# Reading the interface between a minibinder and a GNAT acetyltransferase

The surface covered by this binder combined helices, strands and loops of a GNAT family N-acetyltransferase from Streptomycetaceae. It offered hydrophobic side chains on the helices and strands, with several acidic glutamates nearby. The binder was an 84-residue miniprotein.

Target sequence: MTPALRTERLDFLPYRPEDEDAFVALLRIEEVCHWMGQERAPESELRVLFRAIRTDVYPKDLFDVWGLWQDGKYVGHAELKKTGNVDGYELITALAPEFWGRGLGSEVVRGLLRHAADHLGIEEAYGMVGAENTASLEMCRRLGFRHLRDVVGEDGSVTKLLVVSTAAPA

Starting binder: GSLLYYIELNFKQDEKLRRLLRKLRKLNQKLVDMQRAGNRDPKEQQKVIKQMEKVYRKLAKAFPQFEELFKKILEAMIEEALNQ

Co-folded model of the target and the binder:
Amino acid sequence: MTPALRTERLDFLPYRPEDEDAFVALLRIEEVCHWMGQERAPESELRVLFRAIRTDVYPKDLFDVWGLWQDGKYVGHAELKKTGNVDGYELITALAPEFWGRGLGSEVVRGLLRHAADHLGIEEAYGMVGAENTASLEMCRRLGFRHLRDVVGEDGSVTKLLVVSTAAPA
Amino acid sequence: GSLLYYIELNFKQDEKLRRLLRKLRKLNQKLVDMQRAGNRDPKEQQKVIKQMEKVYRKLAKAFPQFEELFKKILEAMIEEALNQ
């Protein structure tokens, strides 16, 4: 079961049924989908996915998934999971646009790295960031991520595979 | 950030999955658009639904570990579209 976490400004909480609308609204925002490298899915699909977090991911302990909250307001989404993209754990974050530019992205990543080190005992974590997402790439560089390789999609899009030590969060 | 979607989070670079989901979503949008425009001809609706079911079968065959999840998505898409 995904544990609750806390950073300076954010609560990382396992999703509850009442959080479904907020999750769907976040992932329907075009800019959020764009910087995640994802096409916008219909609401019906997103609702099935949200419910699967609660019916499958949490009961089977498949990976950790949080809603992010600041003072009771939904800010975004975070995951820490084993993935088929790398041999290791991948960090996934998405914040609603009204919360961008406040250092919250860095704060989320530091919280995930601390959790990875302290609760999972893992020494490295990975991120996949679109090559055009210069703000996220610069944030990752400042947090100590280093570039491993490029991943090129069928459409010619480039994603940067990055790695960071869990022992030295900035 | 990486993909948030259930399967794409595990198979981000699986281009077959991405193409099939894109097709399913386009068909879903077609069904929604028909309903919003007042085109409720059962024969036309059924044609689109049959196309969606065919895509679901391809998804389930290629990714059998997610068959039940794809079925739930298909059913939810159709239900939502017909309630427009």
């Amino acid at each position: 079961m995904t544990p609750a976490l806390r950073t300076e400004r954010l609560d990382f909480l396992p999703y509850r049924p009442e959080d479904e609308d907020a999750f769907v609204a976040l992932l329907r925002i075009e800019e959020v989908c764009h910087w995640m490298g994802q096409e916008r899915a219909p609401e019906s699909e997103l609702r099935v996915l949200f419910r699967a977090i609660r019916t499958d991911v949490y009961p089977k302990d498949l990976f950790d998934v949080w809603g992010l909250w600041q003072d009771g307001k939904y800010v975004g989404h975070a995951e820490l999971k084993k993935t088929g993209n790398v041999d290791g754990y991948e960090l996934i974050t998405a914040l609603a646009p009204e919360f961008w530019g406040r250092g919250l992205g860095s704060e989320v990543v530091r919280g995930l790295l601390r959790h990875a080190a302290d609760h999972l005992g893992i020494e490295e974590a990975y991120g996949m960031v679109g090559a055009e997402n210069t703000a996220s790439l610069e944030m990752c560089r400042r947090l100590g991520f280093r570039h491993l390789r490029d991943v090129v999609g069928e459409d010619g899009s480039v994603t940067k595979l990055l790695v960071v030590s869990t022992a030295a969060p900035a | 950030g990486s993909l948030l979607y259930y399967i794409e989070l595990n198979f981000k670079q699986d281009e077959k999955l991405r193409r099939l989901l894109r097709k399913l979503r386009k068909l879903n949008q077609k069904l929604v658009d028909m309903q919003r425009a007042g085109n409720r001809d059962p024969k036309e609706q059924q044609k689109v639904i049959k196309q969606m079911e065919k895509v679901y079968r391809k998804l389930a065959k290629a990714f059998p570990q997610f068959e039940e999840l794809f079925k739930k998505i298909l059913e939810a898409m159709i239900e939502e579209a017909l309630n427009q």

At the start, binder Y5 and L9, in the N-terminal loop, rested on target L49 and on target E79 and I92, respectively. In binder helix 1, R19, R22 and R25 formed salt bridges with target E154, E39 and E45. Binder helix 3 lay along the target from P42 to V48.

All structures and outcomes described here were computed, and none was tested experimentally. Each mutant was built on the running best and compared with it.

## 1. S2A/R18D

Predicted affinity fell with S2A/R18D. Binder position 2 had no stable target contact as serine or alanine. In helix 1, R18 had grazed target G37 and Q38, whereas D18 found no partner, and the pose shifted. An aspartate may be unwelcome near this acidic surface, but the two mutations were not separated.

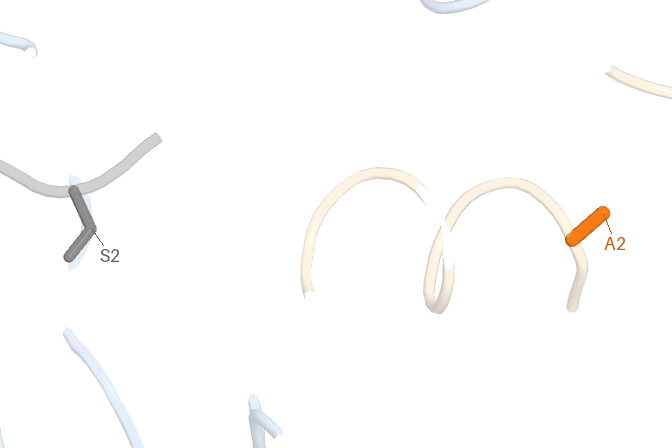
S2A, with the old binder laid onto the new pose and no target residue near enough to draw; in the close-ups, old side chains are gray, new ones orange and target residues blue. Here and below, any dashes link polar atoms that lie close in one sampled model; the text goes by what most predictions agree on, which may be fewer bonds.

## 2. A76N

A76N was predicted to be severely damaging. A76, in binder helix 3, had sat against target S44. The mutant could not be placed reliably on the target, so its contacts are unknown. Plausibly, the larger asparagine did not fit where a methyl group had.

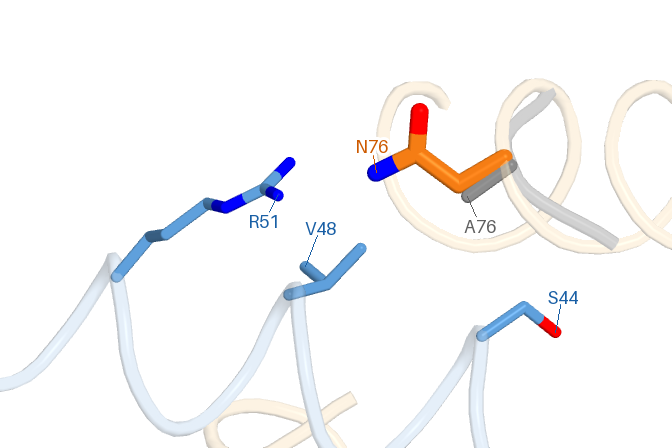
A76N laid onto the earlier pose, with target S44, V48 and R51.

## 3. E8N

With E8N, predicted affinity rose sharply. E8, in the binder loop, had only brushed target Q38, while N8 made a hydrogen bond to target E90 in a shifted pose. An amide can donate a hydrogen bond to a carboxylate that a glutamate would repel, which may explain the gain. This mutant became the running best.

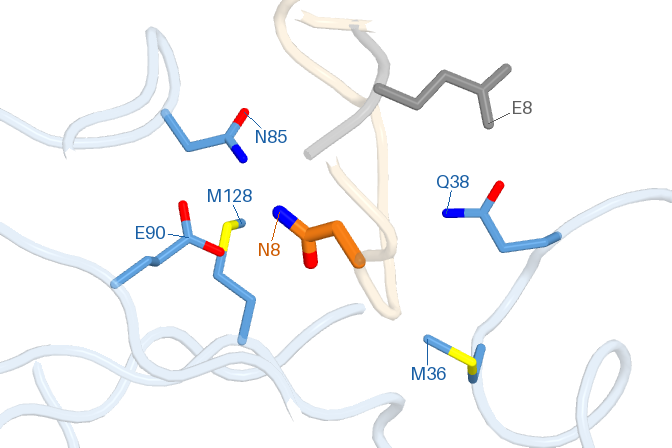
E8N, with the old binder laid onto the new pose, and target M36, Q38, N85, E90 and M128.

## 4. Q13L

Q13L lowered predicted affinity steeply. Q13, in binder helix 1, had leaned on target N85. Leucine kept that contact and added target M128 and V151 as the pose shifted. These hydrophobic contacts look attractive and do not explain the loss: touching more of the target did not guarantee a better design.

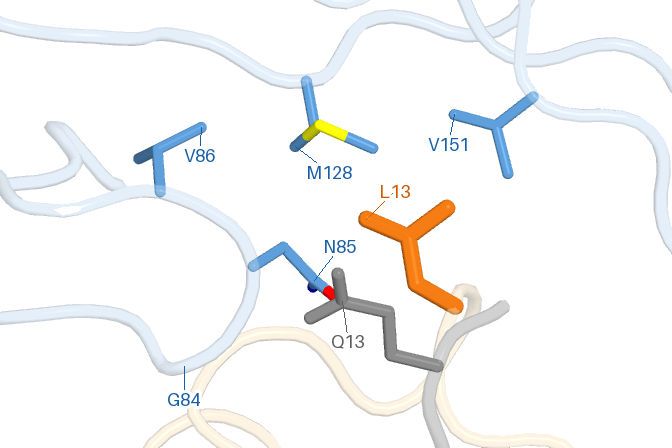
Q13L with target G84, N85, V86, M128 and V151.

## 5. N10S/Q13E

The pair N10S/Q13E was predicted to be advantageous. Binder loop position 10 stayed peripheral, exchanging faint contacts with target N85 and M128 for faint ones with T83 and N85. Position 13 gave up its contact with N85, and in the shifted pose binder F11 settled against target V151. The benefit may have come from this rearrangement, although this mutant alone could not assign it to either mutation. Both were carried forward.

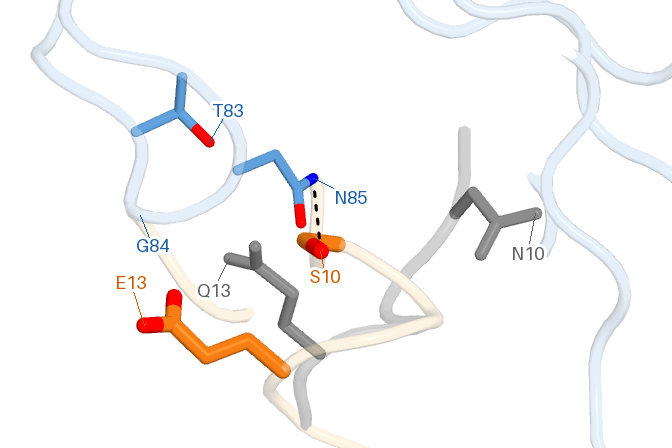
N10S/Q13E, with the old binder laid onto the new pose, and target T83, G84 and N85.

## 6. R25P

A large fall in predicted affinity followed R25P. Binder R25 had lain across target A41 and P42 and formed a salt bridge with E45, which proline scarcely reached. The pose shifted, and binder R22 lost its salt bridge to target E39, while binder A76 left target S44. Proline lacks both the charge and a backbone NH, so it probably disturbed helix 1 as well as removing an anchor.

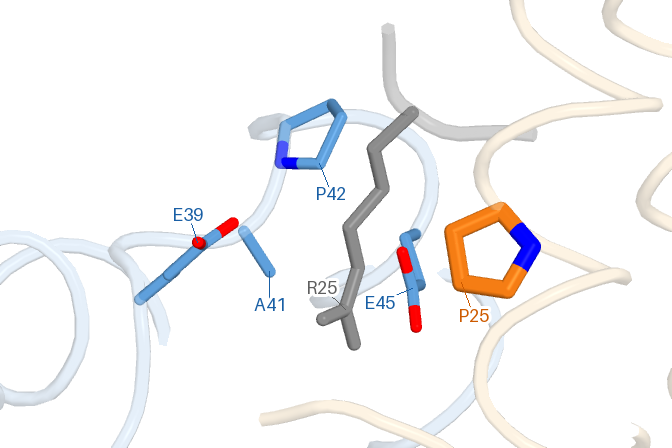
R25P with target E39, A41, P42 and E45.

## 7. E13Q

The reversion E13Q was predicted to be damaging. Binder E13 had no persistent contact, whereas Q13 touched and hydrogen-bonded to target Q38. The pose shifted, moving binder F11 from target V151 to M36 and G37. Since S10 remained, this comparison isolated a benefit of glutamate. Glutamine and leucine both engaged the target from this position, so glutamate may have helped by staying out of the interface and leaving its neighbors better placed.

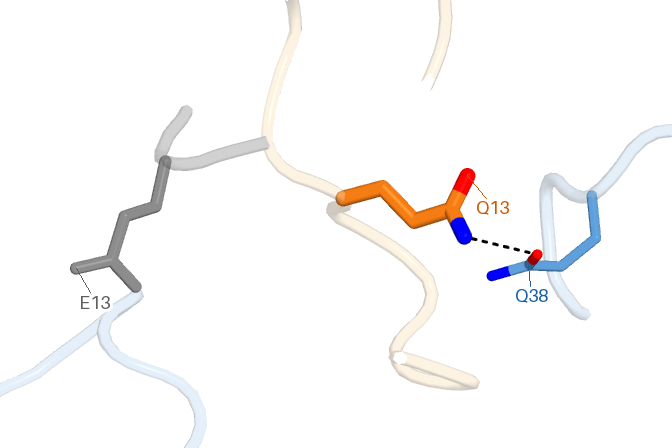
E13Q, with the old binder laid onto the new pose, and target Q38.

## 8. A76V

Predicted affinity dropped sharply with A76V. Valine kept alanine's contact with target S44 and added V48, but the pose shifted. Farther along helix 3, binder M77 lost target E45, and binder E80 lost its hydrogen bond to S44. Together with A76N, this suggests a size limit, since polar and hydrophobic enlargements both fared badly.

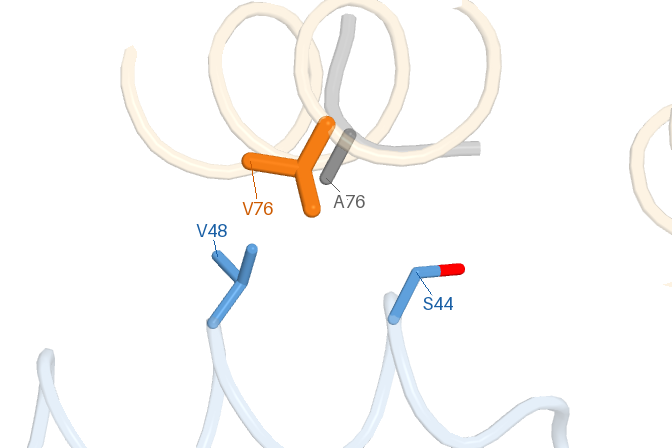
A76V with target S44 and V48.

## 9. E15D/R18E

E15D/R18E reduced predicted affinity. In binder helix 1, E15 had hydrogen-bonded to the backbone of target E154. The shorter aspartate lost that bond but stayed close to the like charge of E154. Binder R18 had hydrogen-bonded to the backbone of target G37, while E18 made no lasting contact.

In the shifted pose, binder R25 gained a salt bridge to target E39 and binder A76 left target S44. Either lost hydrogen bond could have mattered. As in mutant 1, an acid at position 18 accompanied a loss without being isolated as its cause.

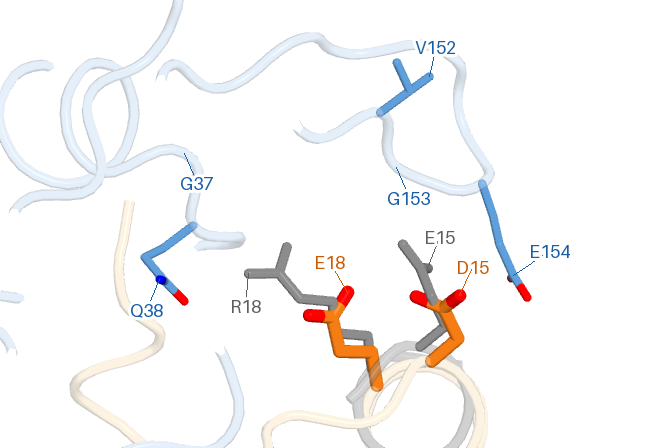
E15D/R18E with target G37, Q38, V152, G153 and E154.

## 10. K12Y/L69M

The combination K12Y/L69M was predicted to be damaging. K12, in binder helix 1, had no stable contact in the running best. Y12 reached target Q38, E45 and L49 and hydrogen-bonded to E45. In helix 3, position 69 touched target L49 as either residue. The binder adopted a different pose, so the tyrosine's contacts may have come at the expense of the earlier arrangement, though a cost from methionine cannot be excluded.

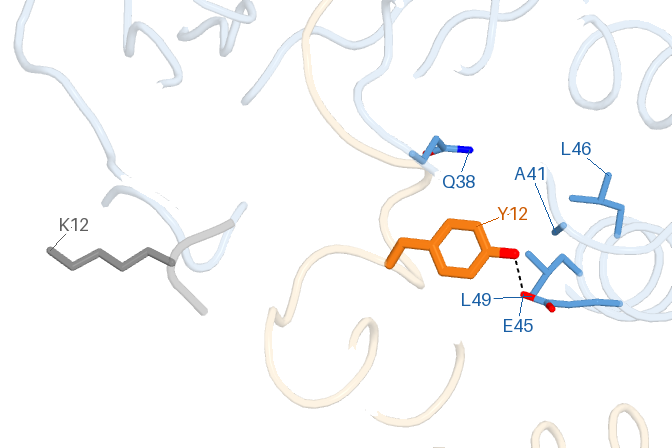
K12Y, with the old binder laid onto the new pose, and target Q38, A41, E45, L46 and L49.

## 11. I7P

I7P was predicted to be strongly advantageous. The backbone of binder I7 had hydrogen-bonded to target Q38, whereas P7 nestled against target F63 and K81. The pose shifted and the binder's N-terminus gained hydrogen bonds: G1 to target M36 through both backbones, S2 to target E90, and the L3 backbone to target K81.

Proline restricts backbone rotation and may have held this loop in a shape that suited the target, in contrast to its effect within a helix at position 25. I7P joined the running best.

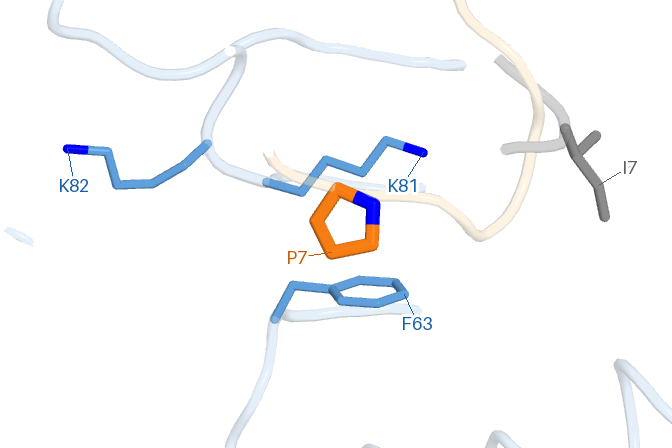
I7P, with the old binder laid onto the new pose, and target F63, K81 and K82.

## 12. Y6F

Y6F was predicted to be tolerated, with essentially no change. Binder Y6 had skimmed target L49 and K81. F6 rested more fully on L49, and binder G1 gained a backbone hydrogen bond with target M128. The hydroxyl therefore seemed dispensable, but with no clear gain the running best kept tyrosine.

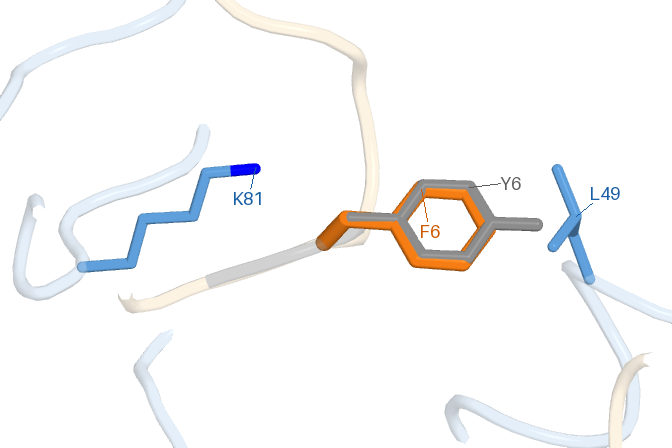
Y6F with target L49 and K81.

## 13. S10W/M77F

For S10W/M77F, predicted affinity fell a long way. Binder S10 had lightly touched target G84 and N85, and tryptophan merely grazed N85. In helix 3, F77 met target P42 and E45 as methionine had. The pose shifted, however, taking binder L4 off target F23 and binder P7 off target F63 and K81. Added bulk at either position may have unseated the loop.

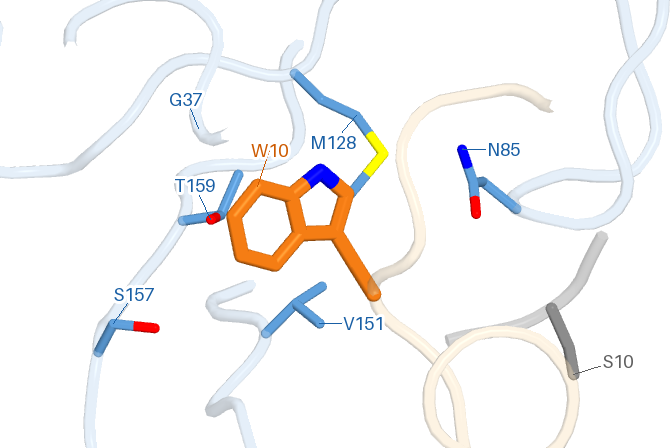
S10W, with the old binder laid onto the new pose, and target G37, N85, M128, V151, S157 and T159.

## 14. Y6V

Y6V was predicted to be damaging. Valine lost tyrosine's light contacts with target L49 and K81. The N-terminal hydrogen bonds gained with I7P also disappeared, although the binder S2 backbone now bonded to target K81 and binder L3 met target L27 and H77. Given that phenylalanine was tolerated, an aromatic ring here may support the loop better than a short, branched side chain.

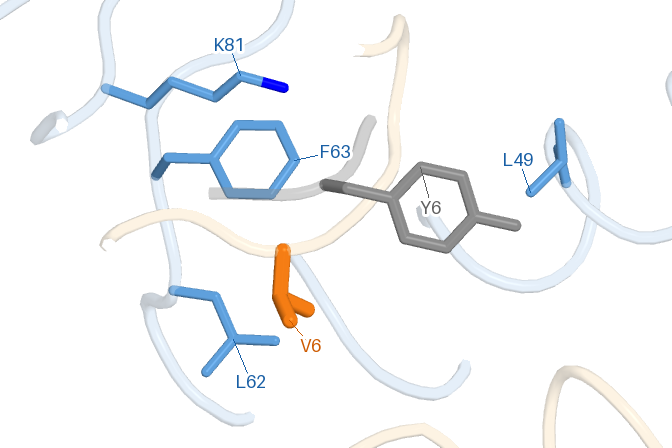
Y6V with target L49, L62, F63 and K81.

## 15. P7L

Predicted affinity declined with P7L. Where binder P7 had fitted against target F63 and K81, leucine only brushed K82. The N-terminus traded the hydrogen bonds gained with I7P for others, from the G1 backbone to target Q38 and E90 and from the S2 backbone to K81. Proline outperformed both isoleucine and leucine, suggesting that its ring geometry mattered more than hydrophobicity.

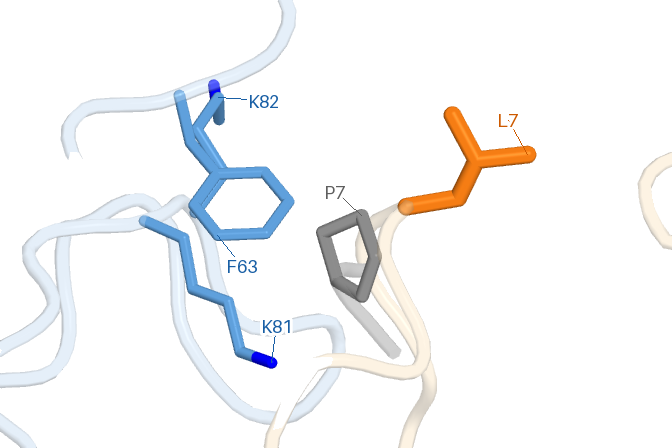
P7L with target F63, K81 and K82.

## The overall best and what this target wants

The best design was mutant 11, carrying I7P/E8N/N10S/Q13E. Its predicted affinity was far above that of the starting binder, and its interface was modelled with confidence.

Final binder: GSLLYYPNLSFKEDEKLRRLLRKLRKLNQKLVDMQRAGNRDPKEQQKVIKQMEKVYRKLAKAFPQFEELFKKILEAMIEEALNQ

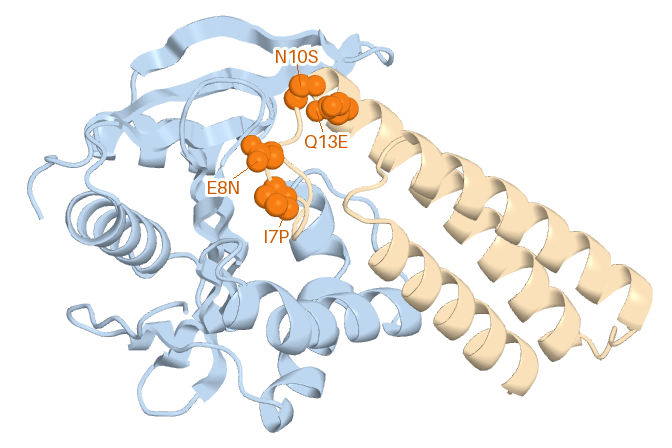
The whole final complex, with the target pale blue, the binder pale orange and the side chains of I7P/E8N/N10S/Q13E as orange spheres.

The predictions favored a binder loop that combined backbone hydrogen bonds with hydrophobic anchors. Binder L4 lay against target F23, L27, M36 and H77, and binder Y5 against target L49, A52, I53, V57 and F63, though neither anchor was mutated. The preferred loop had an aromatic residue at 6, proline at 7 and asparagine rather than glutamate at 8. Serine at 10 was retained but never tested alone.

In helix 1, the favored design placed F11 on target M128 and V151 and kept a glutamate at 13, clear of the target. Binder R19, R22 and R25 paired with target E154, E39 and E45, while binder E15 and R18 reached the target backbone. In helix 3, hydrophobic L69, I73 and M77 covered target L49, V48, E45 and P42, with alanine preferred at binder position 76.

The predictions argued against enlarging position 76, placing proline at 25 or leucine at 13, and removing the rings at 6 and 7. Less certainly, because the mutations came in pairs, they also disfavored an acid at 18 and bulky aromatics at 10, 12 or 77.